Nanobody variants against a Bacillota L-fuculose-phosphate aldolase

The starting design was a 120-residue nanobody that sat against helices and a neighbouring loop of L-fuculose-phosphate aldolase from Bacillota, using all three of its CDR loops. All structures and effects on binding were computed with a model, not measured.

Target sequence: MLMIEERKKIVEFGKKLITEGLTTGTGGNISIVDREKGYFAISPSGIDYFETEIEDIVIMDLEGNVVEGKRKPSSEFEMHRLIYLNREESGAVVHCHSTFATVLACNRMDLPASNYIIADAGGKDIKCAEYATFGTREIGEKAVEAMVGRRACLQANHGQITFGKTLESAFNLAKTVEQLSKIHVFASACGKPVIIDDEEVENIVHRFQNYGQSTKEEQ

Starting design: QVQLVESGGGVVQPGRSLRLSCAASGFTFRFYAMGWYRQAPGKQRELVASIGGLGTKTNYADSVKGRFTISRDNSKNTMYLQMNSLKPEDTAVYYCATLNDGGNRAAEYWGQGTQVTVSS

The predicted pose of the binder on its target:
Amino acid sequence: MLMIEERKKIVEFGKKLITEGLTTGTGGNISIVDREKGYFAISPSGIDYFETEIEDIVIMDLEGNVVEGKRKPSSEFEMHRLIYLNREESGAVVHCHSTFATVLACNRMDLPASNYIIADAGGKDIKCAEYATFGTREIGEKAVEAMVGRRACLQANHGQITFGKTLESAFNLAKTVEQLSKIHVFASACGKPVIIDDEEVENIVHRFQNYGQSTKEEQ
Amino acid sequence: QVQLVESGGGVVQPGRSLRLSCAASGFTFRFYAMGWYRQAPGKQRELVASIGGLGTKTNYADSVKGRFTISRDNSKNTMYLQMNSLKPEDTAVYYCATLNDGGNRAAEYWGQGTQVTVSS
Repeated sequence: MLMIEERKKIVEFGKKLITEGLTTGTGGNISIVDREKGYFAISPSGIDYFETEIEDIVIMDLEGNVVEGKRKPSSEFEMHRLIYLNREESGAVVHCHSTFATVLACNRMDLPASNYIIADAGGKDIKCAEYATFGTREIGEKAVEAMVGRRACLQANHGQITFGKTLESAFNLAKTVEQLSKIHVFASACGKPVIIDDEEVENIVHRFQNYGQSTKEEQ
Repeated sequence: QVQLVESGGGVVQPGRSLRLSCAASGFTFRFYAMGWYRQAPGKQRELVASIGGLGTKTNYADSVKGRFTISRDNSKNTMYLQMNSLKPEDTAVYYCATLNDGGNRAAEYWGQGTQVTVSS
């Protein structure tokens, strides 16, 4: 069985998508790449996260072929694959339908620096990728375009996607994107958010390089 | 805009070889599986060979297996078809195309085509 440890993490974090309120039903998908073998492990299509076992995780190559597994892979595997092809530093990808990120995505709004923690995504904003039909190569192309200089984007009328060196880093960024989206939505509802200027966001990005033991892993 | 430009067609005798090239632009080449199609007069266009975005997976029509070799150079955004041991029945217009969903054989964009004629 290929990528056993990665499969275990995907099963664990799939449950966390639900328990931490980042998705509902079978929405969302998670993957981890093994660049030495040229494979990635991805969550299956349409299986309840609490009924997913390590055997249900699908192994794909970077050309989009199934290598191992009896289940259909997530129908969204193309956007995971394209991120891995475009971003050498990517080790895991998380996609979810978290409520507040999706609210901004339905308005096709970028997420601005209404809160300083946005620097964790790599810069002053998180772009909303142009609309594309779910499950196509095009949705991956739009996400890659929107994530230039970033580790996250919103996806028009759909949700969000993040990546990191590890699944932990990608998942934590997805939680941050959701929290930032919620803050921006509520700040906009009760007033006019004051956006942190570009120079200060760059200063914060630099300060984060020395923050805590996990800061560099989140880049 | 997506552009695919074929070259290397011509008139050759049976048993000889030709190499077709397809220069691609306007999209991220390594994201796309690619294919060579051909259309003989009075016949439907058919897939001859396909290649995955990274160049590691190939597929061939039975009529050309062992004689044709598809390849790509992602640094040059170019796909190739090496055609050996050519036969009169290989006479056709050859087209390069982008393929949907990592080699699912559904062509999305087409080149203009290059004529290959195999005759004595």

Residues are numbered sequentially along each chain, not by an antibody scheme. In CDR1, Arg30, Phe31 and Tyr32 met the target's helices. In CDR2, Leu54 and Thr56 engaged target loop residue Glu63, and Lys57 formed a salt bridge with target Asp61. In CDR3, the Leu99 backbone hydrogen-bonded to target Arg137, which also formed a salt bridge with binder Glu108. This design served as the first lead.

1. Tyr32Asn, in CDR1, made the modelled interaction far weaker. The tyrosine had rested against target Arg137 and Glu141 and hydrogen-bonded to the latter, whereas the candidate could not be placed reliably. Asparagine is probably too short to reproduce either the ring's packing or the hydroxyl's reach.

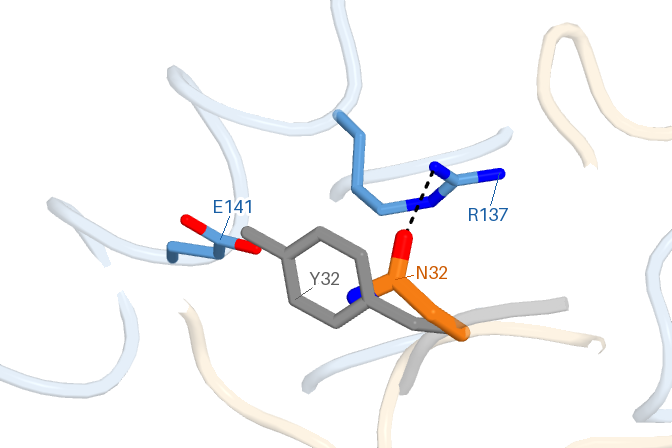
Tyr32Asn near target Arg137 and Glu141, with the old side chain gray, the new one orange and target residues blue. The close-ups each come from a single predicted structure, whose polar contacts are dashed; only those that persist from model to model count as bonds in the text.

2. With Phe31Met, also in CDR1, the modelled interface deteriorated sharply. Phenylalanine had lain against target Leu82, Leu85, Asn86 and Glu141, with a backbone hydrogen bond to Arg81. No dependable pose emerged with methionine, suggesting that a flexible hydrophobic chain could not stand in for the flat ring.

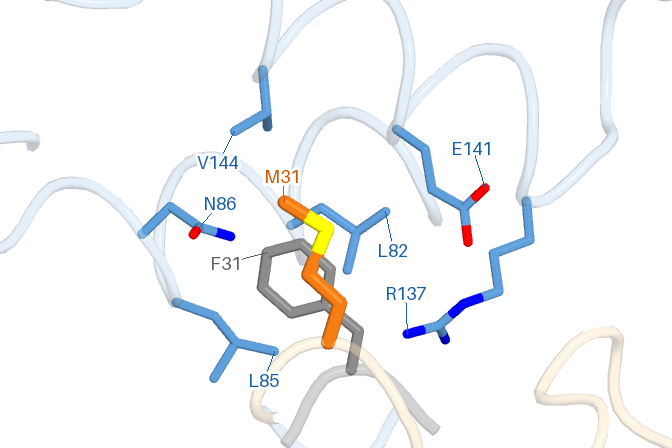
Phe31Met with target Leu82, Leu85, Asn86, Arg137, Glu141 and Val144.

3. The CDR2 change Leu54Arg was predicted to impair binding severely. Leucine had nestled against target Glu63 and Leu85 while its backbone hydrogen-bonded to Glu63. The candidate's placement was uncertain, but a charged group may have been poorly suited to the surface of target Leu85, despite the nearby acid.

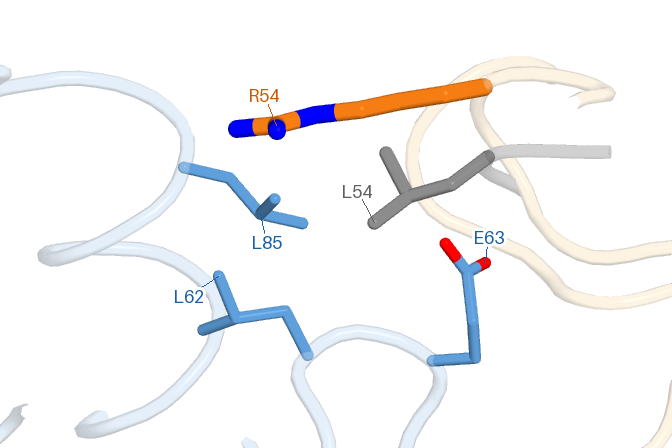
Leu54Arg with target Leu62, Glu63 and Leu85.

4. Gly55Asp, at the next CDR2 position, underperformed the starting design by a wide margin in silico. Glycine had only grazed target Glu63, and the candidate had no trustworthy pose. Aspartate might have been repelled by that glutamate, or the loop might have needed glycine's backbone freedom.

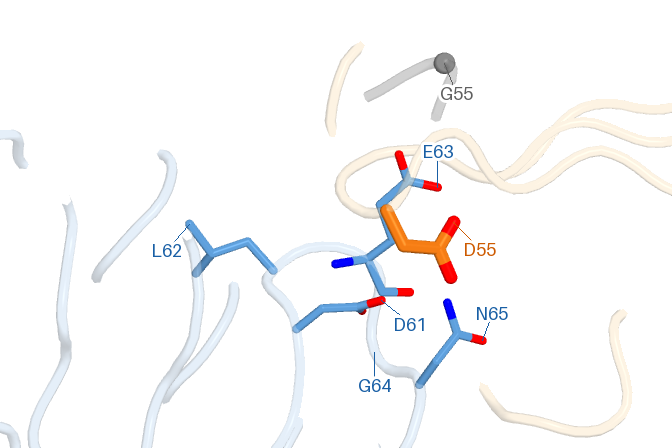
Gly55Asp laid onto the earlier design's pose, with target Asp61 through Asn65.

5. The next candidate carried Leu54Lys, and its modelled interaction was much weaker. No reliable arrangement replaced leucine's contacts with target Glu63 and Leu85. As with arginine, the likely difficulty was a long, charged side chain where a compact nonpolar one had fitted.

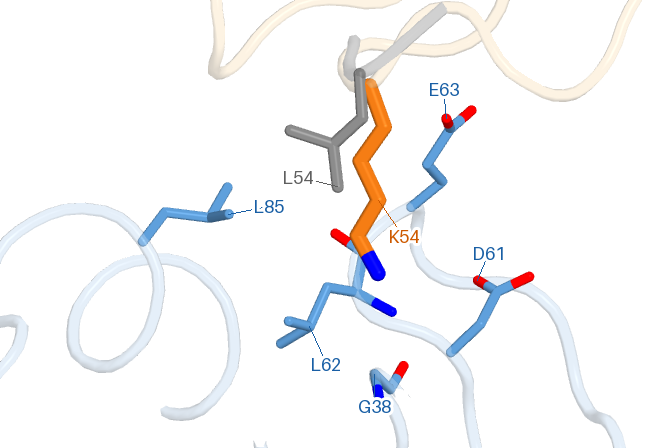
Leu54Lys laid onto the earlier design's pose, with target Gly38, Asp61, Leu62, Glu63 and Leu85.

6. Asp101Thr, in CDR3, improved the modelled interface, and this candidate became the current lead. Aspartate had scarcely reached target Glu78 and Arg137. Threonine settled against target Gly64, Phe77 and Glu78 and hydrogen-bonded to Glu78, Arg81 and Arg137, while binder Arg105 gained a hydrogen bond to target Asn65. Replacing a negative charge with a hydroxyl plausibly allowed a closer approach to the glutamate.

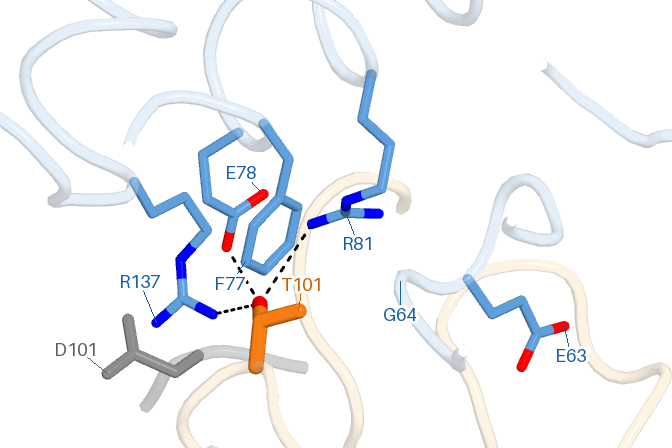
Asp101Thr with target Glu63, Gly64, Phe77, Glu78, Arg81 and Arg137.

7. Lys57Thr, in CDR2, was predicted to improve binding further and was carried forward. In the current lead, the lysine no longer showed its initial salt bridge and merely brushed target Glu63 and Asn65. Threonine hydrogen-bonded to target Glu63 through both backbone and side chain, its short reach apparently suiting a carboxylate so close to the loop.

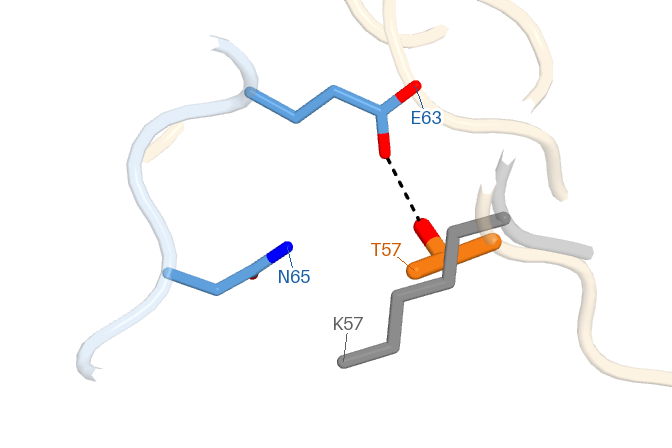
Lys57Thr with target Glu63 and Asn65.

8. Thr57Tyr, at the same position, weakened the modelled interaction, so threonine stayed. Tyrosine lay against target Asp61 and Glu63 and hydrogen-bonded to Asp61, but gave up threonine's bonds to Glu63. Elsewhere, binder Gly53 gained a backbone hydrogen bond to target Glu63, and binder Arg30 lost its bond to the backbone of target Leu85. The new contacts seemingly did not repay the losses.

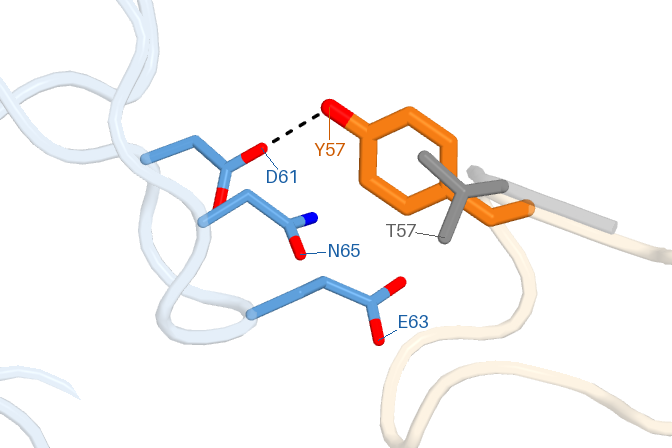
Thr57Tyr with target Asp61, Glu63 and Asn65.

9. After Leu99Tyr, in CDR3, the modelled interface deteriorated greatly. Leucine had hydrogen-bonded to target Arg137 through its backbone, and the candidate could not be positioned with confidence. Tyrosine has the same backbone atoms, so that contact alone did not explain the result.

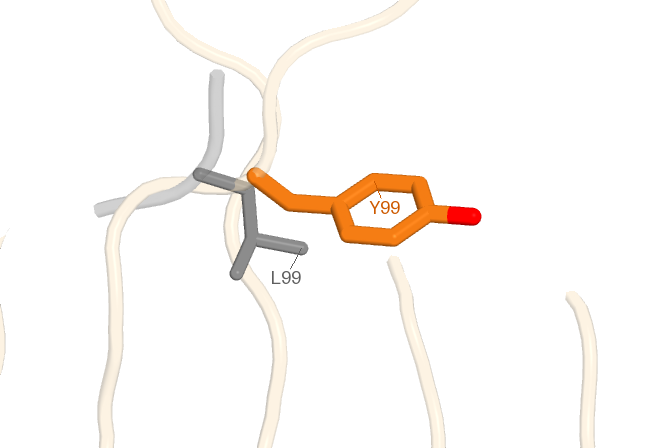
Leu99Tyr, with no target residue close enough to be drawn.

10. Phe31Leu, in CDR1, fell far short of the current lead in silico. The ring had covered target Leu82, Leu85 and Glu141, with the backbone bonded to Arg81, while leucine yielded no credible pose. Together with the methionine result, this suggested that the helical patch called for aromatic size and shape as well as hydrophobicity.

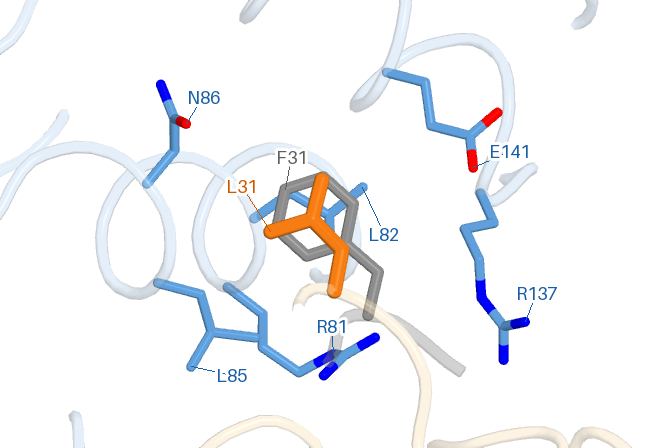
Phe31Leu with target Arg81, Leu82, Leu85, Asn86, Arg137 and Glu141.

11. Thr56Lys in CDR2 and Arg105Gly in CDR3 together strengthened the modelled interaction, and both entered the current lead. Lysine kept the backbone hydrogen bond to target Glu63 and lay along that residue in place of threonine's side-chain bond. Glycine gave up arginine's bond to target Asn65 and made no lasting contact. A positive charge may have suited the acidic target loop, though this candidate alone could not separate the two changes.

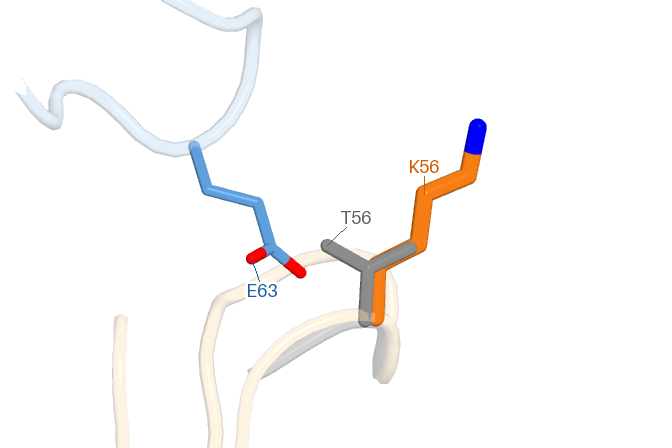
Thr56Lys with target Glu63.

12. The reversal Gly105Arg left predicted binding about the same, and glycine was retained. Neither residue held a steady contact with the target in this setting. The preceding gain therefore appeared to have come mainly from Thr56Lys.

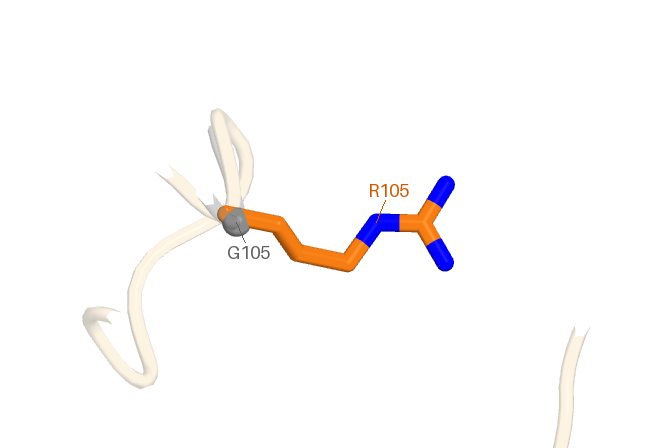
Gly105Arg, with no target residue near enough to be shown.

13. Ala106Lys, next along CDR3, performed on a par with the current lead in silico and was not adopted. Neither alanine nor lysine engaged the target consistently, which probably explained why the added length and charge mattered little.

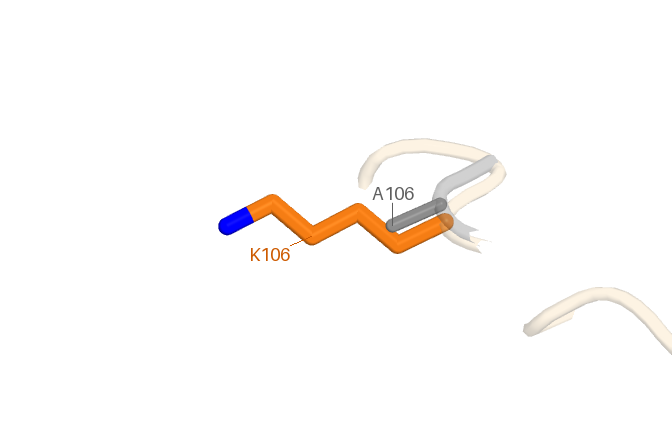
Ala106Lys, with no target residue within drawing range.

14. With Lys56Arg, in CDR2, the modelled interface was essentially unchanged, and lysine remained. Arginine reproduced both the backbone hydrogen bond to target Glu63 and the packing against it. Either long, basic side chain seemed to serve here.

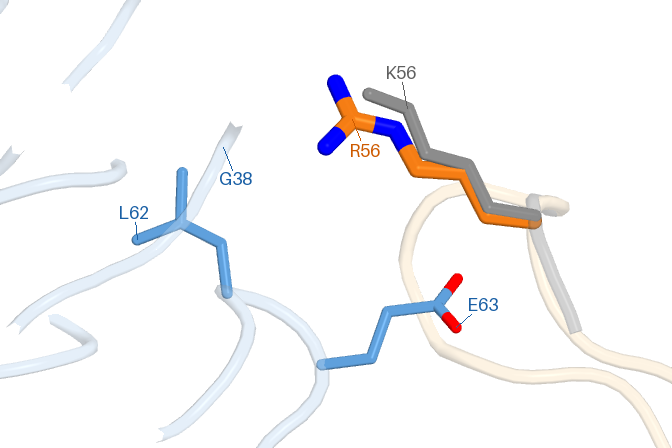
Lys56Arg with target Gly38, Leu62 and Glu63.

15. Leu54Tyr, in CDR2, was predicted to impair binding greatly. Leucine had fitted against target Leu62, Glu63 and Leu85. Tyrosine preserved the backbone bond to Glu63 and the contact with Leu85, but lost the packing against the two target loop residues. Like arginine and lysine, it was probably too long and polar for this spot.

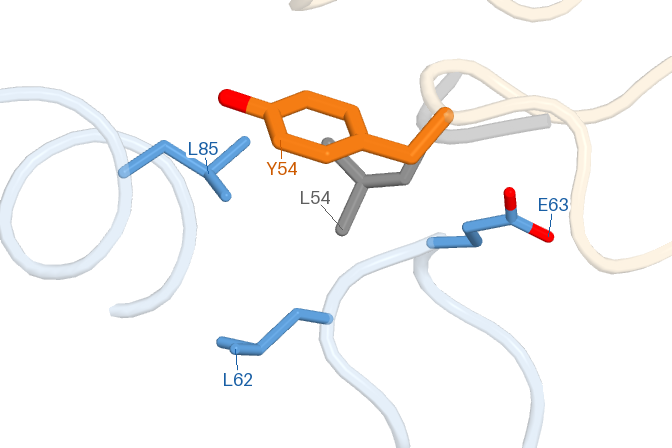
Leu54Tyr with target Leu62, Glu63 and Leu85.

16. Thr57Lys and Thr101Asp, which restored starting residues in CDR2 and CDR3, made the modelled interaction far weaker. Lysine kept the backbone bond to target Glu63 but lacked threonine's side-chain bond. Binder Thr101 had hydrogen-bonded to target Glu78 in the current lead, whereas aspartate only skimmed target Asn65 and Arg137. The loss could not be apportioned between the changes, but it agreed with the separate gains in candidates 6 and 7.

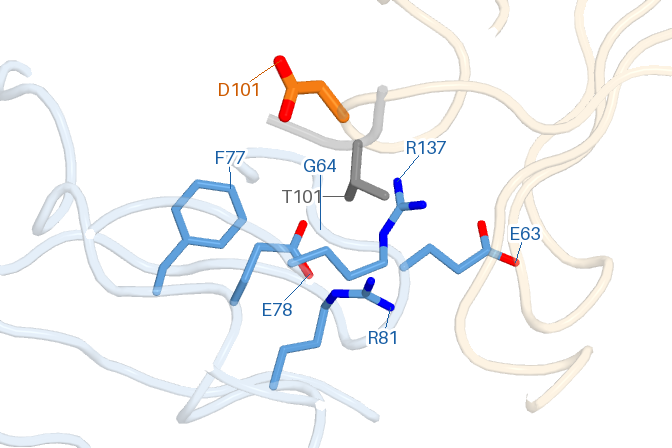
Thr101Asp with target Glu63, Gly64, Phe77, Glu78, Arg81 and Arg137.

The best design overall was candidate 11, which carried Thr56Lys, Lys57Thr, Asp101Thr and Arg105Gly. It far outperformed the starting design in silico, and its interface was predicted with confidence.

Final design: QVQLVESGGGVVQPGRSLRLSCAASGFTFRFYAMGWYRQAPGKQRELVASIGGLGKTTNYADSVKGRFTISRDNSKNTMYLQMNSLKPEDTAVYYCATLNTGGNGAAEYWGQGTQVTVSS

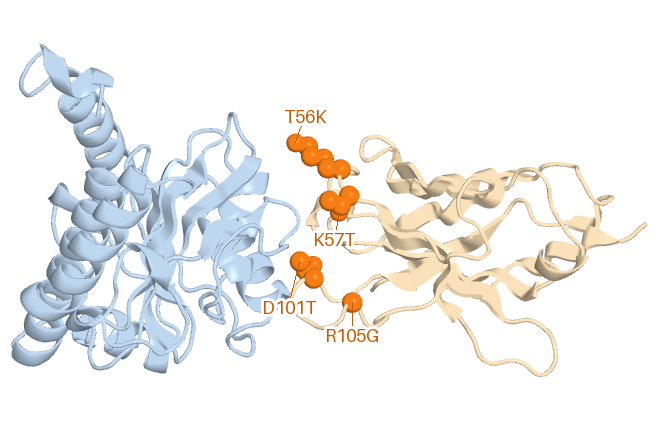
The whole final complex, with the target pale blue, the binder pale orange and side chains that differ from the start as orange spheres.

Against this target's helices, the predictions favored aromatic rings in CDR1: binder Phe31 on target Leu82, Leu85 and Glu141, and binder Tyr32 on target Arg137 and Glu141. Around target Glu63, they favored backbone hydrogen bonds from binder positions 54 to 57, with a compact hydrophobic leucine at 54, glycine at 55, lysine or arginine at 56 and threonine's small hydroxyl side chain at 57. In CDR3, they favored leucine at 99 and a neutral threonine at 101 that could hydrogen-bond to target Glu78. Binder Arg30 and Glu108 supplied polar links to target Asn86 and Arg137, respectively, but were never varied, and the changes tried at binder positions 105 and 106 appeared to matter little. The predictions argued against non-aromatic replacements at binder positions 31 and 32, charged or bulkier residues at 54, aspartate at 55 or 101 near the target's glutamates, lysine or tyrosine at 57, and tyrosine at 99.